The target is a DUF6510 family protein from Streptomyces nigra, and the binder is an antibody Fv.

Target sequence: MTAQDPAPPGAEHEVYVDGNALAGPLATVFAMDMSTATSQCAHCGRSGPLAGMHVYAQAPGLVARCQDCGHVMIRLVSTEGRSWLDMRGVAVLSIRTGG

Starting design: VH: QVQLPESGPRLVKPSETLSLTCSVSGELSKYPRALWTWIRQHPGKGLEWIGNITLSGNTIYSPSLKTRLTISIDTSKNQFYLRLNSATAADTAVYYCARAEDPTPDPWDSAMAIVVWGQGTTVTVSS VL: DIVMTQSPLSLPVTPGEPASISCRSSQSLETIFGEIELDWYLQKPGQSPQLLIYLGSNRFSGVPDRFSGSGSGTYFTLKISRVEAEDVGVYYCMQSYQPPRTFGQGTKVEIK

Predicted structure:
């Protein structure tokens, strides 16, 4: 009897890389080094380093998703002379400036 | 078919704590990126999002309820919980638990929709 | 908080005819990439709500193609091309553009 197949899983995304993949692209947008920054997800409240995000480099650009809830936190598209940065999924961005 | 039955006292006295349990009919771990969500529906009125919790325990609360609200989760029991302190008549509603997730495999899009709703349980706050 | 306003609040319909429900937001729900972060739900009598449309225009699994969503900026529409008796209930829009998620007040669709 196979009428009780397992419930389908939620949506699954393709293979990702860790948030260290953001370092180069963000360096073209921010004057300061963002490699040690931390962020808080606007949708679930998880706080952590950018390196912990799940990064997908599919067209049209880069998307970084929360490692906990999977919601979009950062999207970056670059064209000649212009970059579009969507950070609405980031509630708080914490940047080390002292030193 | 995943079911999300809500349970808890149907009558709560003013100033007391409203407490509800959502029992997930499968394993919570099958949905590692879900937002386990509480939503309420006021009598003769619309829907209000209350808050959500992840498997790891991260929470976001409605600003209007934040000071009175606690959402918690127990993965070993496949349950998550709502506690709303200092109940008033304004908290009378049908309470739903729900699962929110990205309904698409496309990693670019920003979808996060409420794909499964519980049956709802009516809570009345009255003297 | 983003305020969502639906119109009409009550919509009597005749089976077989089209129906249209609008939803307006207090600010744009359109991302810089053109996505509309708005979902539609239907609550049939005596039931829990169910997802119909996500991201403005995408039908959720199992939703009949007579339902379609459209809109941009601050104005959005759910259309039913040929209303059936099973389509009665209260329709809600919900924005997910900015926390907290907020719903419209609902549109009750009922048979004349």
């Amino acid at each position: 009897m196979t009428a009780q197949d397992p419930a389908p899983p939620g949506a699954e995304h393709e293979v990702y890389v860790d948030g260290n993949a953001l370092a180069g692209p963000l360096a073209t947008v921010f004057a300061m080094d963002m490699s040690t920054a931390t962020s808080q997800c606007a949708h679930c409240g998880r706080s952590g380093p950018l390196a912990g995000m799940h990064v997908y480099a599919q067209a049209p650009g880069l998307v970084a998703r929360c490692q906990d809830c999977g919601h979009v936190m950062i999207r970056l598209v670059s064209t000649e002379g212009r970059s579009w940065l969507d950070m609405r999924g980031v509630a708080v961005l914490s940047i080390r400036t002292g030193g | 078919q995943v079911q999300l039955p809500e349970s808890g006292p149907r009558l709560v006295k003013p100033s007391e704590t409203l407490s509800l349990t959502c029992s997930v009919s499968g394993e919570l771990s099958k949905y590692p990126r879900a937002l386990w969500t509480w939503i309420r529906q006021h009598p003769g009125k619309g829907l209000e999002w209350i808050g959500n919790i992840t498997l790891s325990g991260n929470t976001i609360y409605s600003p209007s309820l934040k000071t009175r609200l606690t959402i918690s989760i127990d993965t070993s029991k496949n349950q998550f919980y709502l506690r709303l302190n200092s109940a008033t008549a304004a908290d009378t509603a049908v309470y739903y638990c729900a699962r929110a997730e990205d309904p698409t495999p496309d990693p670019w899009d920003s979808a996060m929709a409420i794909v499964v709703w519980g049956q709802g349980t009516t809570v009345t706050v009255s003297s | 908080d983003i305020v969502m306003t639906q119109s009409p609040l009550s919509l009597p319909v005749t089976p077989g005819e089209p129906a249209s429900i609008s939803c307006r937001s207090s600010q744009s729900l359109e991302t810089i990439f053109g996505e509309i972060e708005l979902d539609w739900y239907l609550q049939k009598p005596g039931q829990s709500p169910q997802l119909l449309i996500y991201l403005g225009s995408n039908r959720f699994s199992g939703v009949p193609d007579r339902f379609s969503g459209s809109g941009s900026g601050t104005y959005f529409t759910l259309k039913i091309s040929r209303v059936e008796a099973e389509d009665v209930g209260v329709y809600y829009c919900m924005q997910s553009y900015q926390p907290p998620r907020t719903f419209g007040q609902g549109t009750k669709v009922e048979i004349k």

The site spans strands and loops. One patch, around H43, C44 and D68 to H71, meets mainly the heavy chain (HC). HC CDR3 also reaches P60, V63 and R65, and it shares R75 and V77 with the light chain (LC), which covers W84, D86 and R88.

Binder residues always carry HC or LC, and unprefixed residues are the target's. Numbering is sequential along each chain. All structures and changes in binding here come from computation, with nothing measured.

Q: HC L35, in CDR1, rests against C69. Can the HC L35K candidate out-bind the starting design?

A: No, it ties in the prediction and is set aside. Lysine still touches C69, perhaps because its hydrocarbon stem can stand in for leucine.

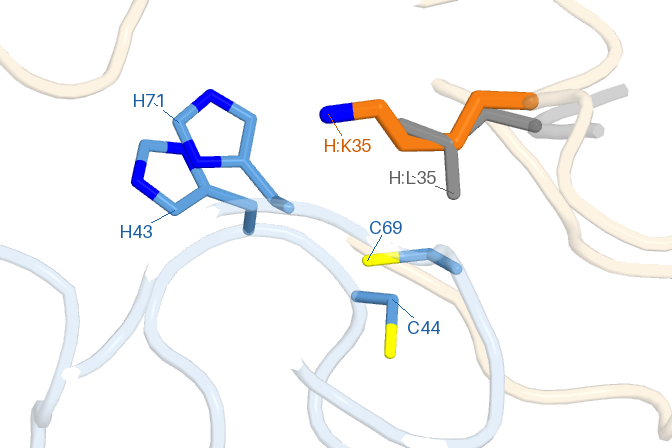
HC L35K near H43, C44, C69 and H71, with the old side chain gray, the new one orange and target residues blue. In every panel, a dashed line is a polar contact in that particular model; a bond that most other predictions lack is treated as absent in the text.

Q: LC F33, in CDR1, lies against R75, V77, W84 and D86. Does LC F33W strengthen the binder's hold?

A: No, predicted binding stays roughly where it was. Tryptophan keeps those neighbors and adds a hydrogen bond to D86, but LC I32 loses contact with W84 and D86, which may cancel the gain.

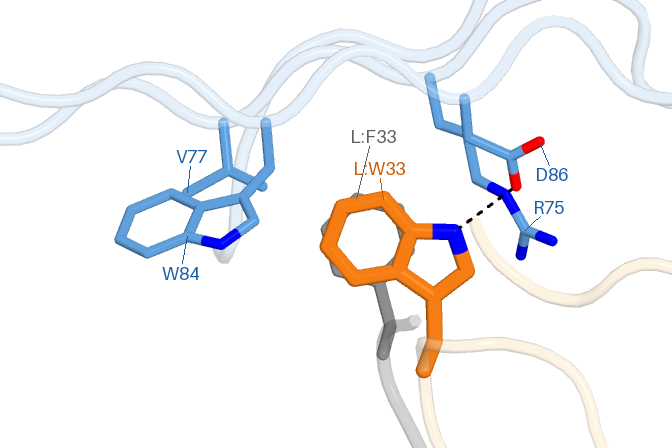
LC F33W with R75, V77, W84 and D86.

Q: LC R101, in CDR3, only grazes H43. True or false: LC R101Y changes binding very little.

A: True, as modelled. Tyrosine leans on H43 and hydrogen-bonds to it, while HC N52 loses its bond to the H43 backbone and HC CDR3 loses contacts with H71. It looks like an even trade.

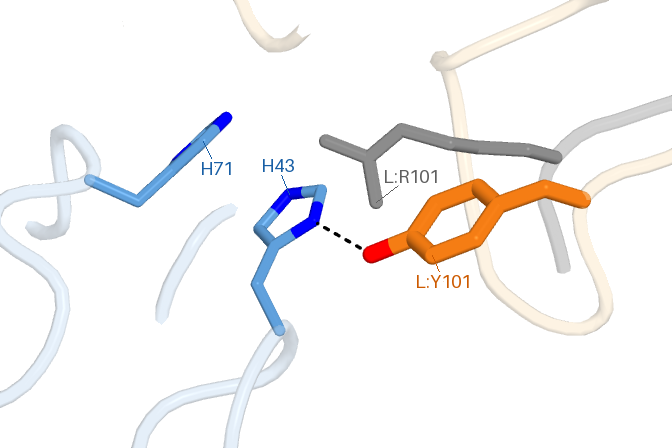
LC R101Y beside H43 and H71.

Q: HC A34, in CDR1, has no lasting target contact, and HC D109, in CDR3, hydrogen-bonds to R65 through its backbone. With HC A34V and HC D109S together, is binding stronger or weaker?

A: Stronger, by prediction, and this candidate becomes the best design so far. Valine brushes G10 and C69, serine keeps the backbone bond, and HC T54 gains contact with C69, although HC S110 loosens from H71 and V72. Valine may brace its loop, or losing the aspartate's charge may help, but neither mutation can take the credit alone.

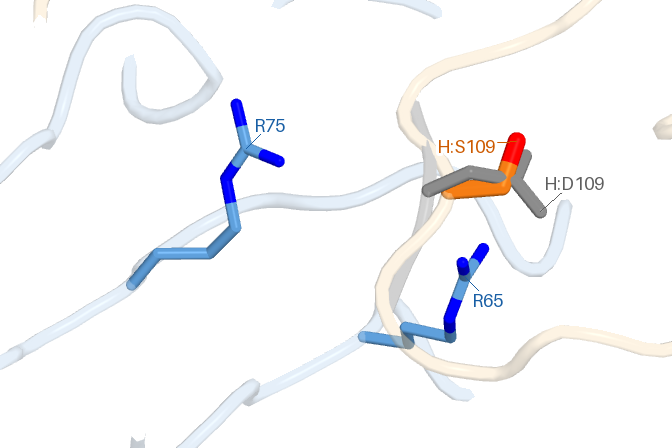
HC D109S with R65 and R75.

Q: HC L35 now sits against H43, C44 and C69, while HC S110, in CDR3, skims H71, V72 and R75. Briefly, what do HC L35F and HC S110F do to binding?

A: They impair it greatly in the prediction. HC F110 presses on those three residues and R88, but HC F35 leaves the cysteines for H71. Hydrogen bonds from HC T54 to D68 and from the HC W108 backbone to R75 disappear, suggesting that the added bulk displaces well-seated neighbors.

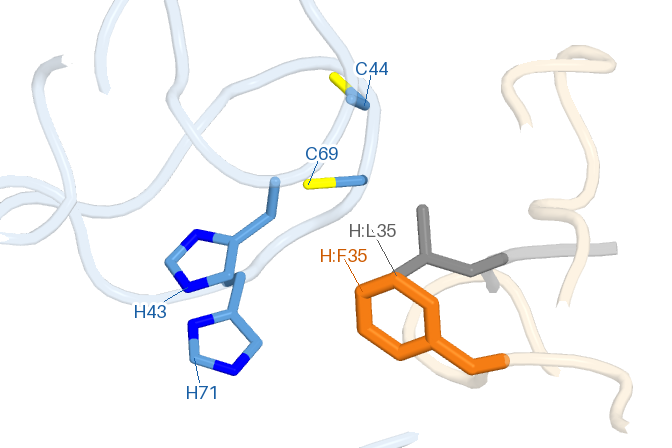
HC L35F among H43, C44, C69 and H71.

Q: HC R33, in CDR1, hydrogen-bonds to Y56, pairs backbones with G10 and touches G70, while HC V34 brushes G10 and C69. Can HC R33G with HC V34A out-bind the best design so far?

A: No, it is predicted to fall short. Glycine merely grazes D68 and C69, alanine makes no stable contact, and HC T54 lets go of C69. Lost contacts or a floppier loop could be responsible, and the two mutations cannot be separated here.

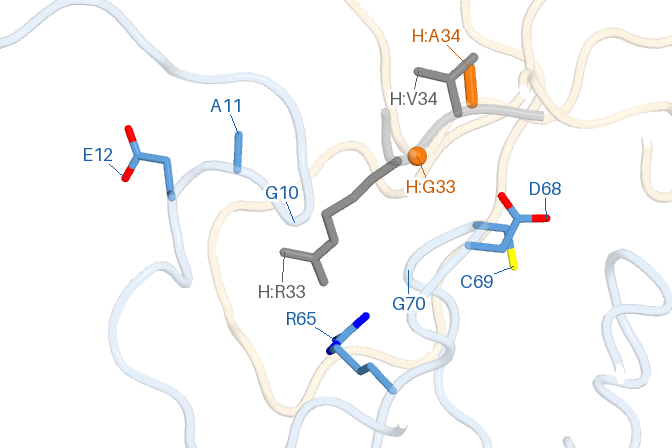
HC R33G and HC V34A near G10, D68, C69 and G70.

Q: LC E37, in CDR1, forms a salt bridge with R88, and HC S110 lightly touches H71, V72 and R75. Does LC E37R with HC S110G tighten the binder's hold?

A: No, computed binding gets much weaker. Glycine keeps the same faint contacts, but the new arginine gives up the salt bridge and puts a positive charge near R75. That reversal is the likelier cause, despite new hydrogen bonds from LC Y97 and LC Q98 to R88.

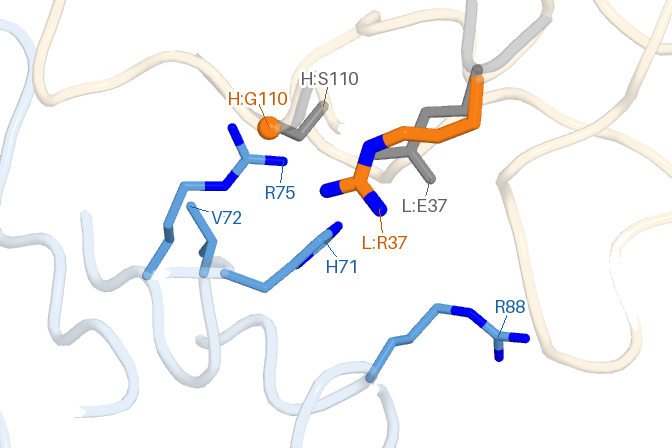
LC E37R and HC S110G with H71, V72, R75 and R88.

Q: HC Y31, in CDR1, lies against P8. True or false: HC Y31D makes little difference to binding.

A: False; predicted binding deteriorates sharply. Aspartate finds no steady partner, and HC I60 slips off G45. Aromatic rings sit well on proline, and a short, charged side chain probably cannot replace that surface.

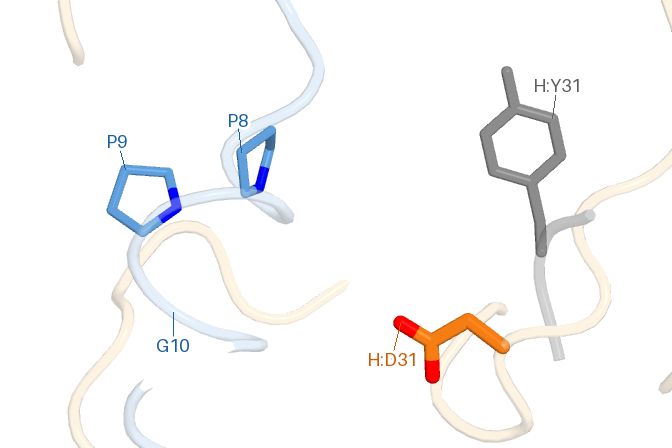
HC Y31D beside P8, P9 and G10.

Q: HC E101, in CDR3, touches P9. Pick the word for the HC E101S candidate's binding: stronger or weaker?

A: Neither; it is modelled as about equal, so glutamate stays. Serine also reaches P9, suggesting that this contact needs neither length nor charge.

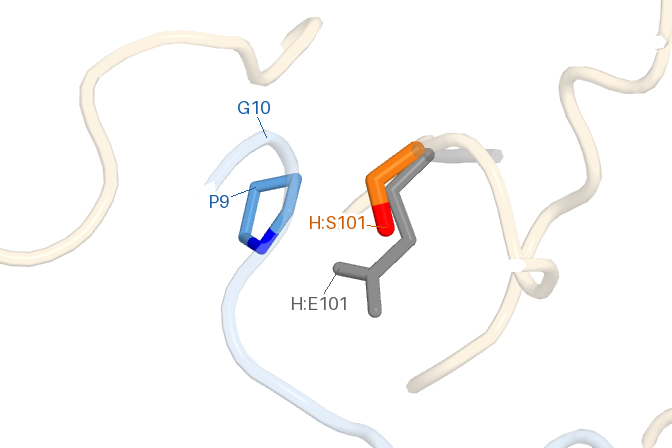
HC E101S with P9 and G10.

Q: HC W108, in CDR3, nestles among P60, G61, V63, R75 and V77, with a backbone hydrogen bond to R75. HC L35 touches H43, C44 and C69. In brief, how do HC W108Q and HC L35F affect binding?

A: They severely impair predicted binding. No reliable arrangement of the complex emerges, so new contacts cannot be read. Glutamine plausibly fails to cover the largely nonpolar surface beneath tryptophan, but HC L35F appears in an earlier large loss and may share the blame.

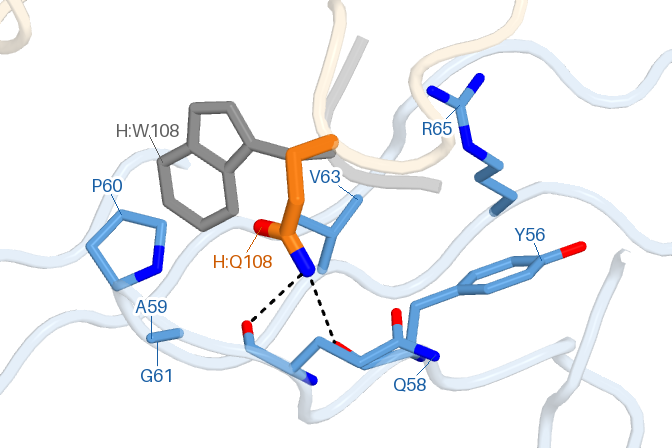
HC W108Q near Y56, P60, G61, V63 and R65.

Q: LC F33 contacts R75, V77, W84 and D86, while LC R101 just reaches H43 and H71. Can LC F33W paired with LC R101N out-bind the best design so far?

A: No, the prediction is a tie. Tryptophan again bonds to D86, and asparagine has no lasting target contact. HC N52 and HC T54 lose their hydrogen bonds to H43 and D68, possibly offsetting the new one.

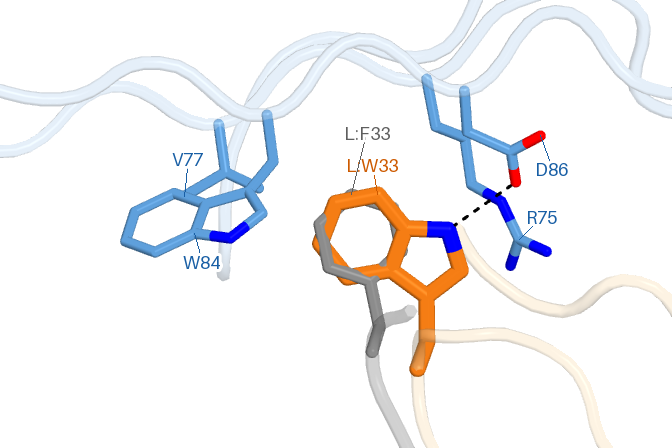
LC F33W against R75, V77, W84 and D86.

Q: HC P32, in CDR1, has only glancing contact with G10 and D68. Does HC P32S strengthen the binder's grip?

A: No, expected binding hardly moves. Serine just grazes D68, so this position seems to contribute little with either side chain.

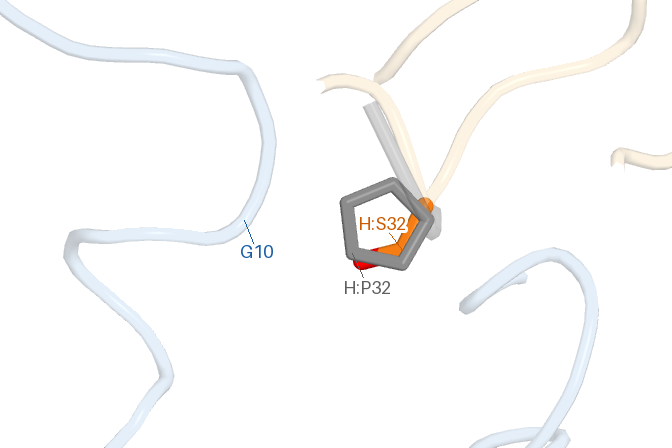
HC P32S near G10.

Q: LC F33 still spans R75, V77, W84 and D86. True or false: LC F33H leaves binding much as it is.

A: False; binding deteriorates greatly in the prediction. Histidine keeps R75 and V77 but loses W84 and D86, and HC W108 comes off V77. Since phenylalanine and tryptophan both serve, the patch appears to need a larger, less polar ring than histidine's.

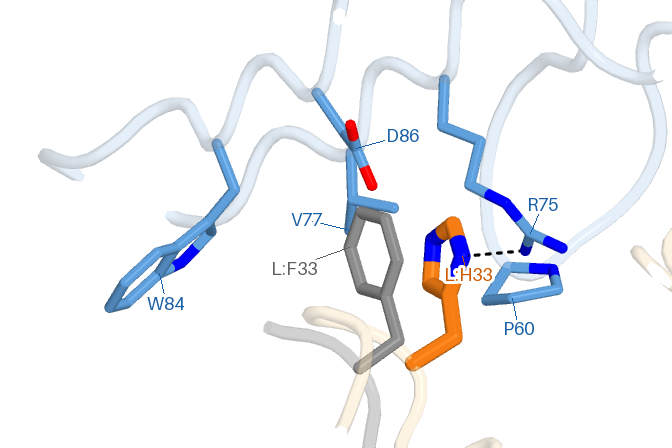
LC F33H with P60, R75, V77, W84 and D86.

Q: Next door, LC I32 rests on W84 and D86. Which word fits binding with LC I32D: stronger or weaker?

A: Weaker, as computed. Aspartate holds neither contact, probably because it offers little nonpolar surface to W84 and carries the same charge as D86.

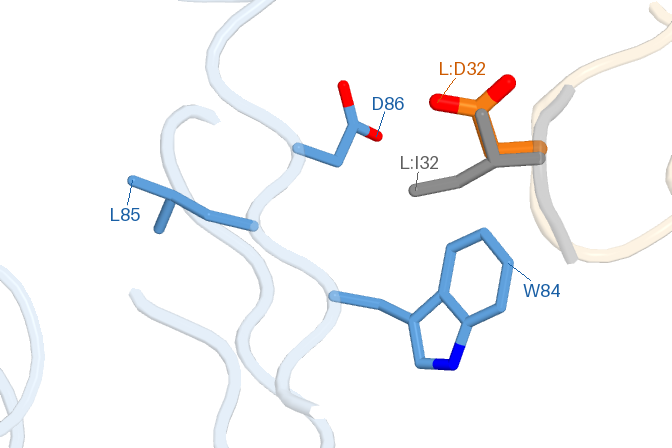
LC I32D beside W84, L85 and D86.

Q: HC M112, in CDR3, leans on H71. Briefly, what does HC M112F do to binding?

A: It improves predicted binding and is carried forward with HC A34V and HC D109S. Phenylalanine touches the same H71, so the contacts alone do not explain the gain. A rigid ring may fit against histidine better than flexible methionine does.

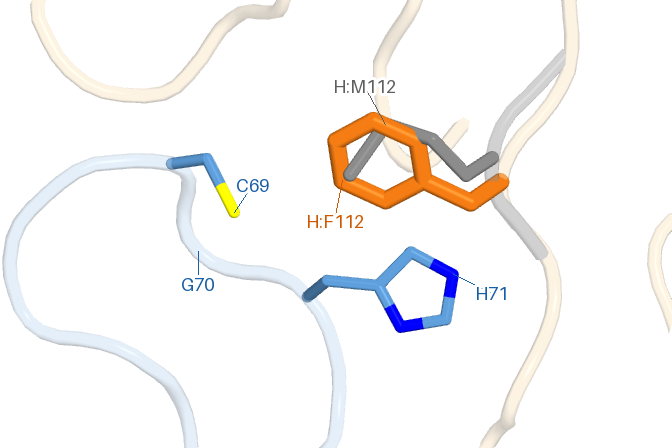
HC M112F with C69, G70 and H71.

Q: In the best design so far, HC R33 hydrogen-bonds to H54 and lies against G70. Can the HC R33N candidate out-bind it?

A: No, they tie in the model, and arginine stays. Asparagine keeps the G70 contact without the H54 bond, suggesting that both that bond and the positive charge are dispensable.

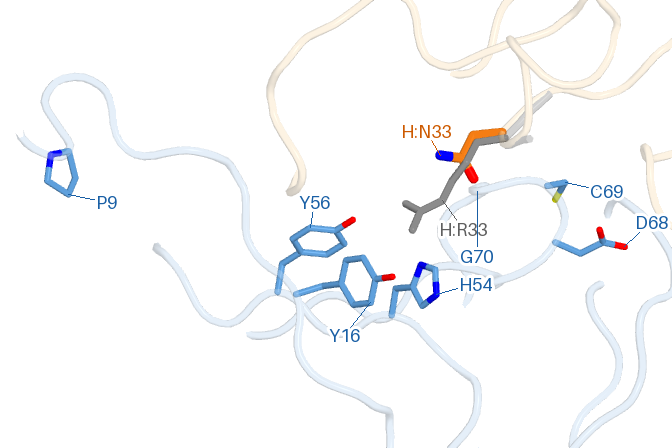
HC R33N near H54, Y56, C69 and G70.

Q: HC D102, in CDR3, makes a salt bridge with R65. Does HC D102S strengthen the hold on the target?

A: No, predicted binding stays about level. Serine loses the bridge and only brushes P9. The charge pair may gain little more than it costs to pull both groups away from water.

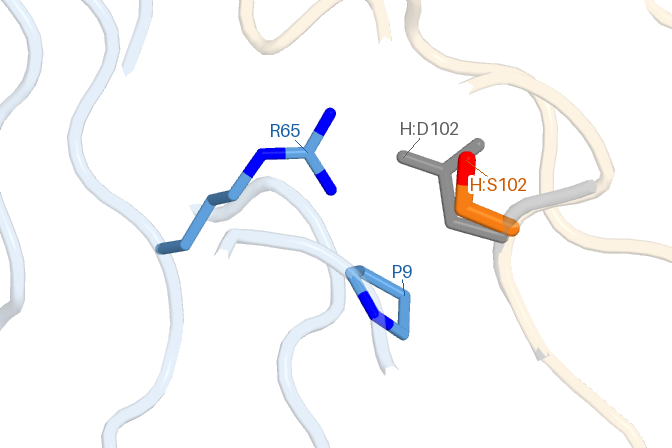
HC D102S with P9 and R65.

Q: HC T54, in CDR2, touches C44, D68 and C69 and hydrogen-bonds to D68, while HC R33 engages H54 and G70. True or false: HC T54L with HC R33V changes binding very little.

A: False; modelled binding deteriorates steeply. Valine contacts E12, C69 and G70. Leucine keeps threonine's neighbors but cannot bond to D68, while HC L35 loses C69 and HC N58 loses C44 and G45. As asparagine can replace HC R33, a disturbed CDR2 is the likelier cause, though valine may contribute.

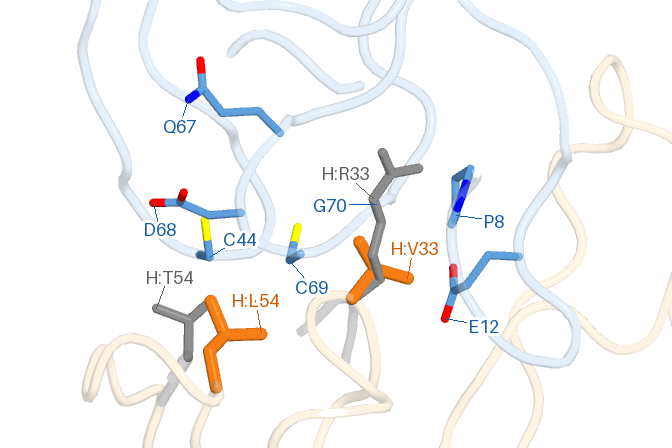
HC R33V and HC T54L among E12, C44, D68, C69 and G70.

The best design overall carries HC A34V, HC D109S and HC M112F. It is predicted to bind far better than the start, with moderate confidence in the modelled interface.

Final design: VH: QVQLPESGPRLVKPSETLSLTCSVSGELSKYPRVLWTWIRQHPGKGLEWIGNITLSGNTIYSPSLKTRLTISIDTSKNQFYLRLNSATAADTAVYYCARAEDPTPDPWSSAFAIVVWGQGTTVTVSS VL: DIVMTQSPLSLPVTPGEPASISCRSSQSLETIFGEIELDWYLQKPGQSPQLLIYLGSNRFSGVPDRFSGSGSGTYFTLKISRVEAEDVGVYYCMQSYQPPRTFGQGTKVEIK

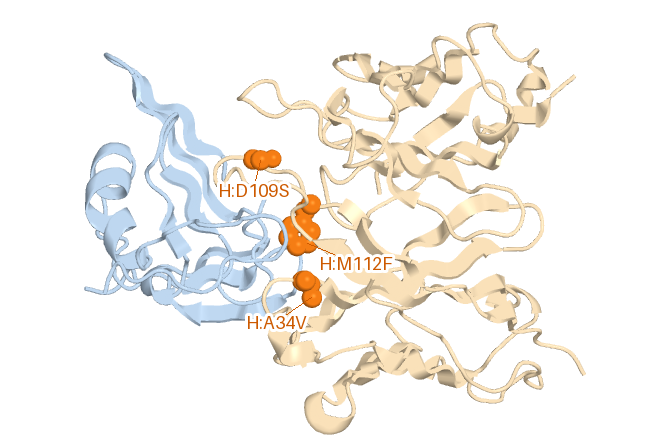
The whole final complex, with the target pale blue, the binder pale orange and side chains that differ from the start as orange spheres.

The predictions favor a binder that covers this target with well-placed aromatic and nonpolar side chains: HC F112 on H71, HC Y31 at P8, LC I32 on W84, and phenylalanine or tryptophan at LC 33. On the less direct evidence of paired mutations, they also favor HC V34 together with HC S109, HC W108 over V63 and V77, an acidic LC E37 facing R88, and the hydroxyl of HC T54, which joins HC S56 and HC N58 in bonding to D68.

They tolerate serine at HC 32, HC 101 or HC 102 and asparagine at HC 33, and they give no reward for a new hydrogen bond that comes with losses elsewhere. They argue against aspartate at HC 31 or LC 32 and histidine at LC 33, and, less certainly, against a positive charge near R75 or added bulk at HC 35, HC 54 and HC 110.